# Mutating a minibinder against universal stress protein UspA

The target is universal stress protein UspA from Micrococcaceae, or possibly one domain of it. Its site combines a helical patch of nonpolar and charged residues with neighbouring strands and loops rich in hydrophobic side chains. An 85-residue minibinder meets this surface with two helices.

Target sequence: MENTPSTKIIVGVDGSPQSIEALRYAAPLSKALGHELQAFASWLPRIALEDYTPDWAPEADARTALDAAITQAFGENVPENLTREVVMGPAAPTLIDASKDAAMLIMGTRGRGGFKGLLLGSVSSSLAAHAHCPVLIHHGEKTEK

Starting binder sequence: SKELKKLISLLEFITKEYMKVLNKQLDEMIKVIDIIEKQIKNGDSEEDIKKSVNKLKKLIETFLVILKNFLKIIRRYIIDFIKNN

Predicted structure:
Amino acid sequence: MENTPSTKIIVGVDGSPQSIEALRYAAPLSKALGHELQAFASWLPRIALEDYTPDWAPEADARTALDAAITQAFGENVPENLTREVVMGPAAPTLIDASKDAAMLIMGTRGRGGFKGLLLGSVSSSLAAHAHCPVLIHHGEKTEK
Amino acid sequence: SKELKKLISLLEFITKEYMKVLNKQLDEMIKVIDIIEKQIKNGDSEEDIKKSVNKLKKLIETFLVILKNFLKIIRRYIIDFIKNN
């Protein structure tokens, strides 16, 4: 009988402090549940540039930003059950699609001061309406420690 | 059916989200066209105008990549629905 270990907890990461705190929160939860922890970022090959070079690599840039967020969350102590995923597309549709294979989505309350945030009201409503798994909204730090 | 209504709602949502991204890309294309117009009026070099045309080409290419991604996702949801119902 196969109980697949492919069930995973997905954390939406955009580099904001709130998404980094959500990633930190998710790590012990994923271990307690015996699930994979997936740090998830979306990217778009959209360009609004005056001086862009022909060699830019938006997917590679997204991977670098995700790696930076993981380092900021965990330093050298990156959980062994952590995997990385970058997906091309708008954040909400890509998270909804990914939720098909997830035990849970975990999101911070806002991206970068709200102006990049996935998680203010409308995104939470969209995920509630369309996600294929439970969605946990992590409310960031309550203290400075 | 209930499942079909859920699919329609999901397709509408995905379409709206991709429309937002595609519209922003169109706005960037228009900005480059405005730049080319000004370059021509100002008598800028052919080399500078050619660089702006190349930027426009890259913006169009990016638009097409995003659009193709959208169509693939829509098709996948439709096919999955048919297989499961």
């Amino acid at each position: 009988m196969e109980n697949t270990p492919s069930t995973k907890i997905i954390v939406g990461v955009d580099g904001s402090p709130q998404s980094i705190e959500a990633l930190r929160y998710a790590a012990p939860l994923s271990k307690a549940l015996g699930h994979e922890l997936q740090a998830f970022a979306s990217w778009l090959p959209r360009i609004a540039l005056e001086d862009y070079t022909p060699d830019w690599a938006p997917e590679a840039d997204a991977r670098t930003a995700l790696d930076a967020a993981i380092t900021q969350a965990f330093g050298e102590n990156v959980p062994e059950n952590l995997t990385r995923e970058v997906v091309m597309g708008p954040a909400a549709p890509t998270l909804i699609d990914a939720s098909k294979d997830a035990a849970m989505l975990i999101m911070g309350t806002r991206g970068r001061g709200g102006f990049k945030g996935l998680l203010l009201g409308s995104v939470s409503s969209s995920l509630a309406a369309h996600a294929h798994c439970p969605v946990l909204i992590h409310h960031g730090e309550k203290t400075e420690k | 059916s209930k499942e079909l209504k859920k699919l329609i709602s999901l397709l509408e949502f995905i379409t709206k989200e991709y429309m937002k991204v595609l519209n922003k890309q169109l706005d960037e294309m228009i900005k480059v066209i405005d730049i080319i117009e000004k370059q021509i009026k100002n008598g800028d070099s052919e080399e500078d105008i050619k660089k702006s045309v190349n930027k426009l080409k890259k913006l169009i290419e990016t638009f097409l990549v995003i659009l193709k991604n959208f169509l693939k996702i829509i098709r996948r949801y439709i096919i999955d629905f048919i297989k499961n119902n």

All structures and binding effects here come from computation, and only experiments could confirm them. Each mutant is made from, and compared with, the current lead, which at first is the starting binder.

## N69R

What does a long, positive arginine do in place of this helix 2 asparagine?

Result: N69R is predicted to bind much more weakly. Both residues touch target M88, and arginine adds a hydrogen bond to its backbone, but binder L59 loses target I47. The contacts do not fully explain so large a drop.

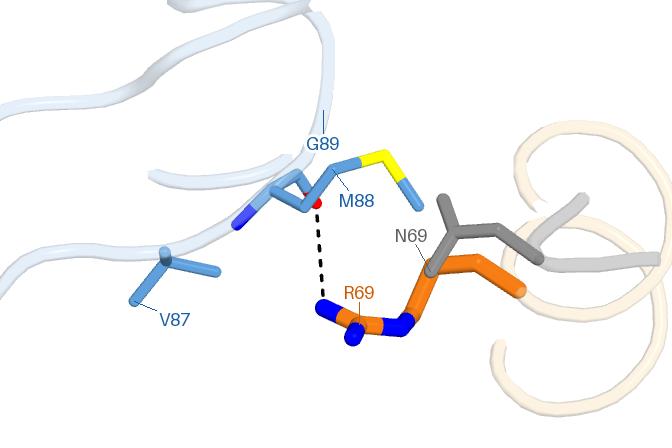
N69R near target V87, M88 and G89, with the old side chain gray, the new one orange and target residues blue. Here and below, any dashes link polar atoms that lie close in one sampled model; the text counts only contacts that most of the models share.

## Y77E

What if an aromatic residue on helix 2 becomes acidic?

Result: Y77E is predicted to improve binding and becomes the current lead. Tyrosine rests against target K100, whereas glutamate forms a salt bridge with it and a hydrogen bond to target H132. These gains seem to outweigh the nearby negative charge of target D97.

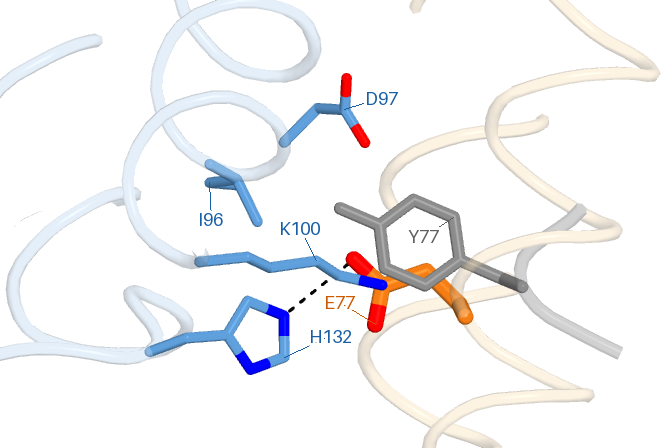
Y77E beside target D97, K100 and H132.

## Q25W+I73M

How does the binder fare with tryptophan on helix 1 and methionine on helix 2?

Result: Predicted affinity increases, and both mutations are carried forward. Binder Q25 only grazes target P45, while W25 lies against P45 and I47. Binder M73 keeps isoleucine's contact with target D97 and also reaches P93 and I96. Broader hydrophobic coverage probably helps, though neither mutation can be credited alone.

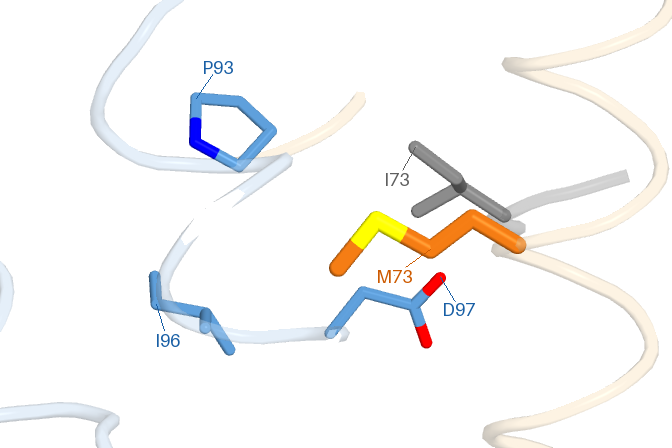
I73M beside target P93, I96 and D97.

## L10S+M73W

What follows from shrinking a helix 1 residue while enlarging one on helix 2?

Result: L10S+M73W is a much poorer predicted binder. Binder L10 contacts target I96 and H130, but serine hardly reaches H130. Tryptophan at 73 keeps target D97 and gives up P93 and I96. Both mutations reduce nonpolar contact, so either could be responsible.

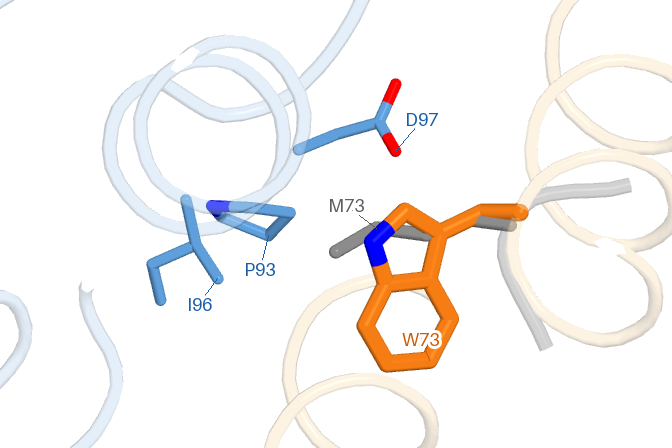
M73W with target P93, I96 and D97.

## N54M+V65I

Do two more hydrophobic side chains on helix 2 make a difference?

Result: Predicted affinity stays about the same, and neither mutation is kept. Methionine settles against target Y52, which asparagine only brushes, and isoleucine meets target M88 just as valine does.

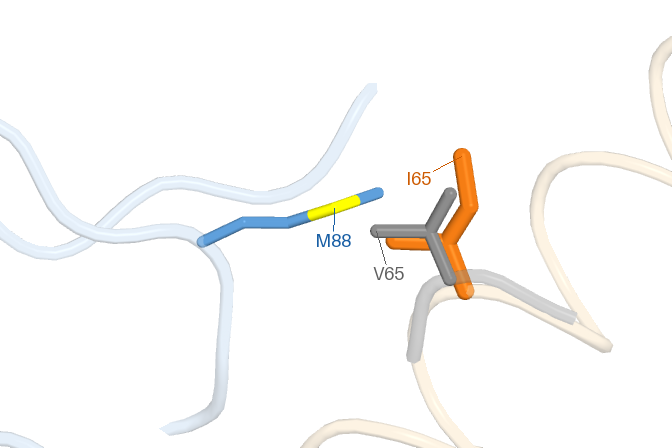
V65I next to target M88.

## S9H

What happens when a small serine on helix 1 becomes histidine?

Result: S9H leaves predicted binding essentially unchanged, so the current lead stays. Either side chain makes only glancing contact with target H130, suggesting a position at the edge of the interface.

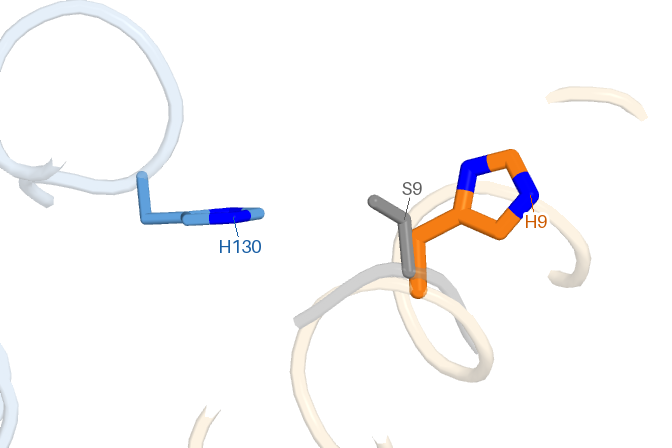
S9H near target H130.

## V21F

How does a phenyl ring compare with valine on helix 1?

Result: The modelled interaction is about as strong, and V21F is not adopted. Both residues contact target L44, but phenylalanine exchanges target P90 for P45 and I47, apparently an even trade.

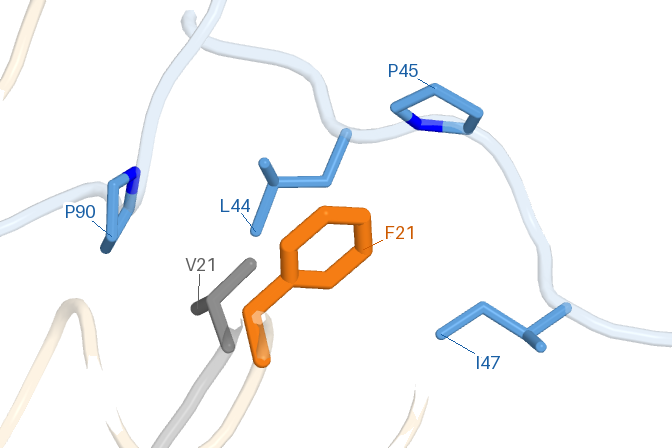
V21F among target L44, P45, I47 and P90.

## R76Y

What if tyrosine replaces this helix 2 arginine?

Result: R76Y is predicted to impair binding severely. The salt bridge to target D97 gives way to ring contact with target K100, and binder D80 loses its own salt bridge to K100. The ring may disturb this whole group of charges.

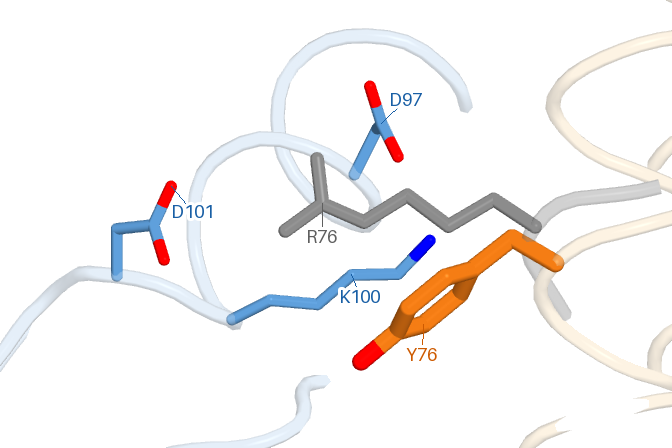
R76Y near target D97, K100 and D101.

## W25Y+R76K

What comes of one conservative mutation on each helix?

Result: W25Y+R76K is predicted to bind about as tightly as the current lead and is not kept. Like tryptophan, tyrosine contacts target I47, but it trades packing against P45 for a hydrogen bond to that residue's backbone. Lysine preserves the salt bridge to target D97 and also touches K100. Opposing effects could be hidden within the pair.

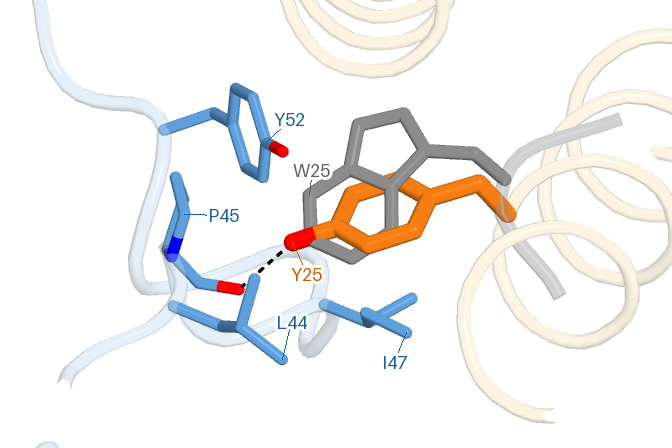
W25Y with target L44, P45, I47 and Y52.

## E28A

What is the effect of trimming a helix 1 glutamate to alanine?

Result: E28A is predicted to bind more tightly and becomes the current lead. Both residues touch target I47, and the gains appear nearby: binder W25 adds target R46 and P54, and binder K31 meets target Y52. Binder K55 loses a hydrogen bond to the backbone of target A48. The small, uncharged side chain may let its neighbours fit more closely.

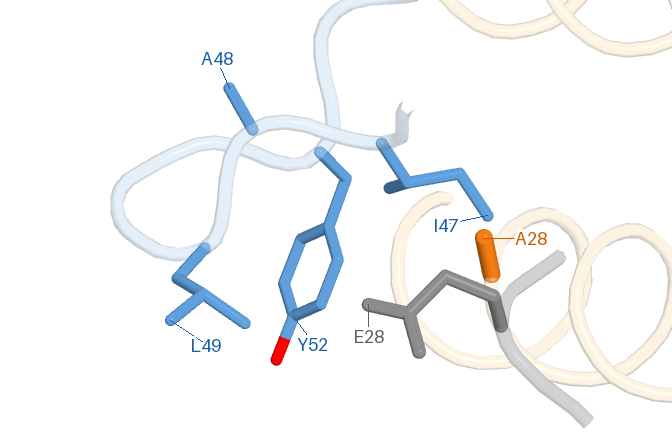
E28A near target I47, A48, L49 and Y52.

## Y18V

How does the binder respond when a helix 1 tyrosine becomes valine?

Result: Predicted affinity decreases sharply with Y18V. Tyrosine spans target P90 and P93, while valine reaches only P90. Binder W25 also loses target R46 and P54, although helix 2 gains some contacts. Aromatic rings stack well on prolines, and valine is probably too short to cover the pair.

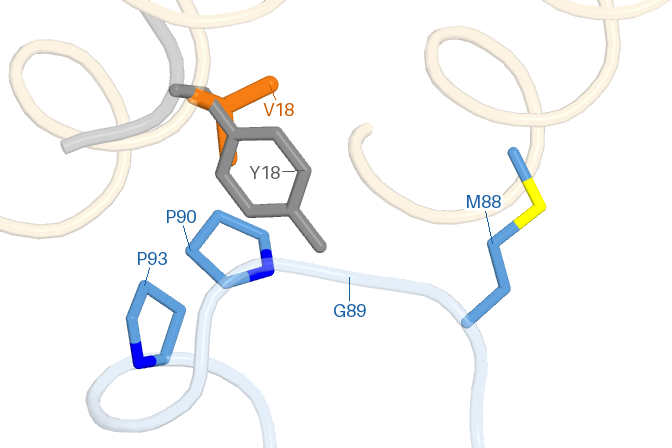
Y18V beside target G89, P90 and P93.

## N69P

What does proline do within helix 2?

Result: N69P is a comparable predicted binder, and the current lead stays. Proline sits against target M88, which asparagine now scarcely touches, while binder M73 loses target I96. Proline usually strains a helix, and the contacts do not clearly show why it is tolerated where arginine is not.

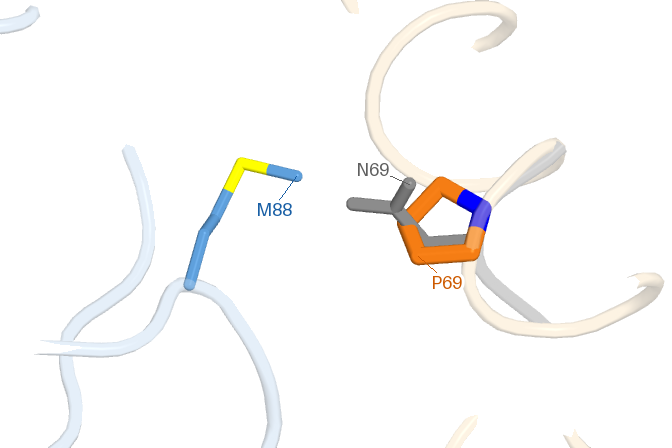
N69P next to target M88.

## R76N

What if the arginine at 76 becomes a short, neutral amide?

Result: Predicted binding holds roughly steady, and R76N is not carried forward. The salt bridge to target D97 disappears, and asparagine only skims target K100. That bridge therefore seems dispensable, so its loss alone is unlikely to explain R76Y.

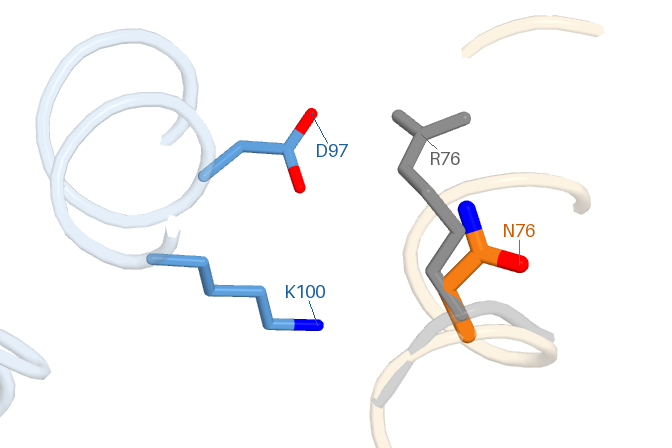
R76N with target D97 and K100.

## A28L+R76G

How do leucine on helix 1 and glycine on helix 2 work together?

Result: The modelled interaction gets much weaker. Leucine contacts target Y52 instead of I47, binder V32 loses Y52, and binder W25 loses target R46 and P54. Glycine removes the salt bridge to target D97. Crowding by leucine and loosening of the helix by glycine are both plausible, and this mutant cannot separate them.

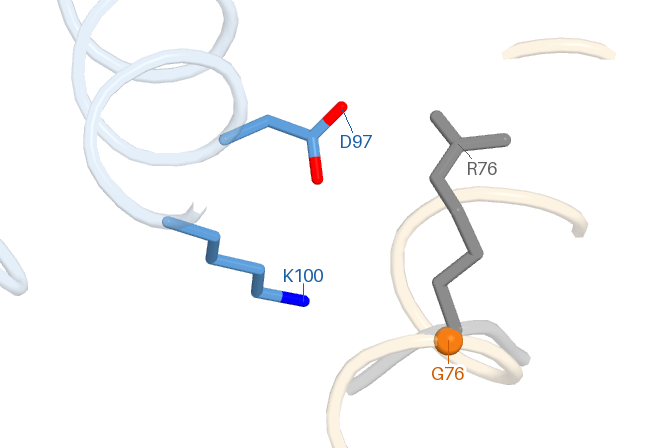
R76G near target D97 and K100.

## D80N

Does neutralizing this helix 2 aspartate matter?

Result: D80N has little effect on predicted affinity and is not kept. Asparagine stays against target K100 without the salt bridge. Binder E77 also pairs with K100, which may make a second acid unnecessary.

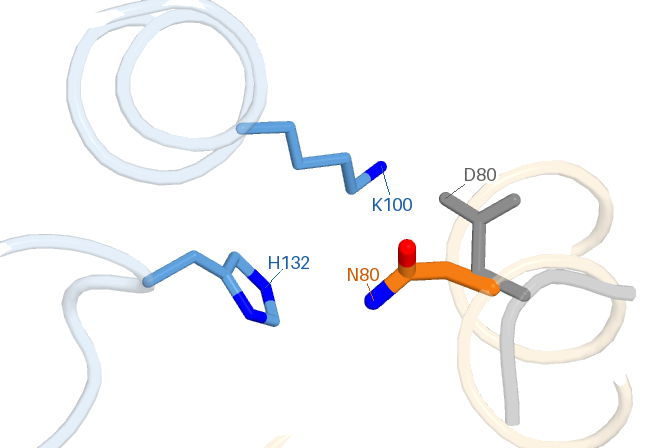
D80N near target K100 and H132.

## L10Y

What happens when this helix 1 leucine becomes aromatic?

Result: L10Y is a poorer predicted binder. Tyrosine retains leucine's contacts with target I96 and H130, but binder Y18 loses target P93 and binder M73 loses I96. Despite some gains elsewhere, the larger ring may unsettle the surrounding packing.

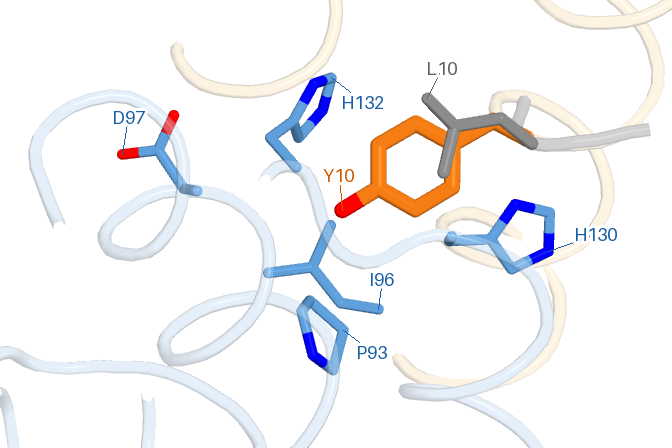
L10Y among target P93, I96 and H130.

## W25Y

How does tyrosine at 25 fare alone, now that the binder carries E28A?

Result: W25Y is predicted to bind more weakly. Tryptophan covers target P45, R46, I47 and P54, whereas tyrosine offers only contact with I47 and a hydrogen bond to the P45 backbone. Binder K31 and V32 also lose target Y52. The contrast with W25Y+R76K could reflect tryptophan's wider reach after E28A, or compensation by R76K.

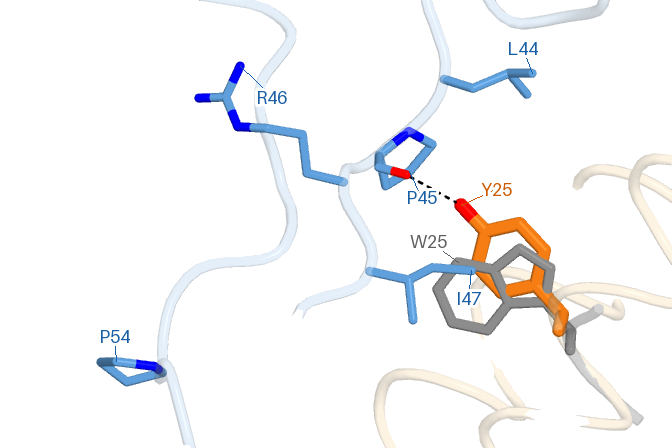
W25Y beside target P45, R46, I47 and P54.

## L59F

What does phenylalanine do in place of this helix 2 leucine?

Result: L59F is predicted to impair binding. Leucine rests on target P54, but phenylalanine leaves it and only brushes target I47. The rigid ring presumably fits this space less well.

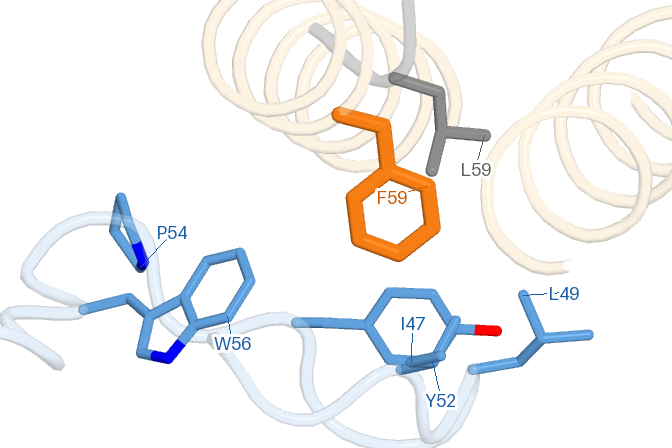
L59F near target I47, Y52, P54 and W56.

## The overall best design

The best design carries Q25W+E28A+I73M+Y77E and is predicted to bind much more tightly than the starting binder.

Final binder sequence: SKELKKLISLLEFITKEYMKVLNKWLDAMIKVIDIIEKQIKNGDSEEDIKKSVNKLKKLIETFLVILKNFLKMIRREIIDFIKNN

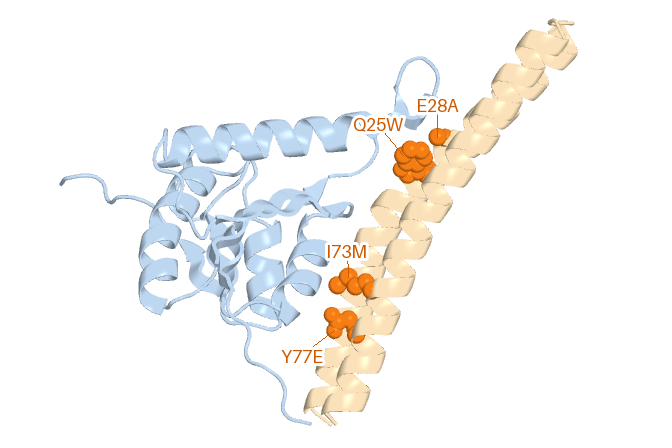
The final complex, with the target pale blue, the binder pale orange and side chains that differ from the start as orange spheres.

## What this target wants from a binder

The predictions favor well-fitted hydrophobic contact on both parts of the site. Around the helical patch, binder L10, F13, Y18 and M73 together cover target P90, P93, I96 and H130, although F13 is untested. Leucine is preferred to serine or tyrosine at 10, and tyrosine to valine at 18. Flexible methionine appears to suit 73, but that evidence comes from paired mutations.

Along the strands and loops, the predictions favor a broad tryptophan at binder position 25, a small alanine at 28 and leucine rather than phenylalanine at 59. Extra bulk at 21, or at 54 and 65 together, brings no clear benefit.

Among the charges, binder E77 is favored opposite target K100 and H132, while the salt bridge from either binder R76 or D80 can be given up for asparagine. The predictions argue against arginine at 69, tyrosine at 76, and the combinations L10S+M73W and A28L+R76G.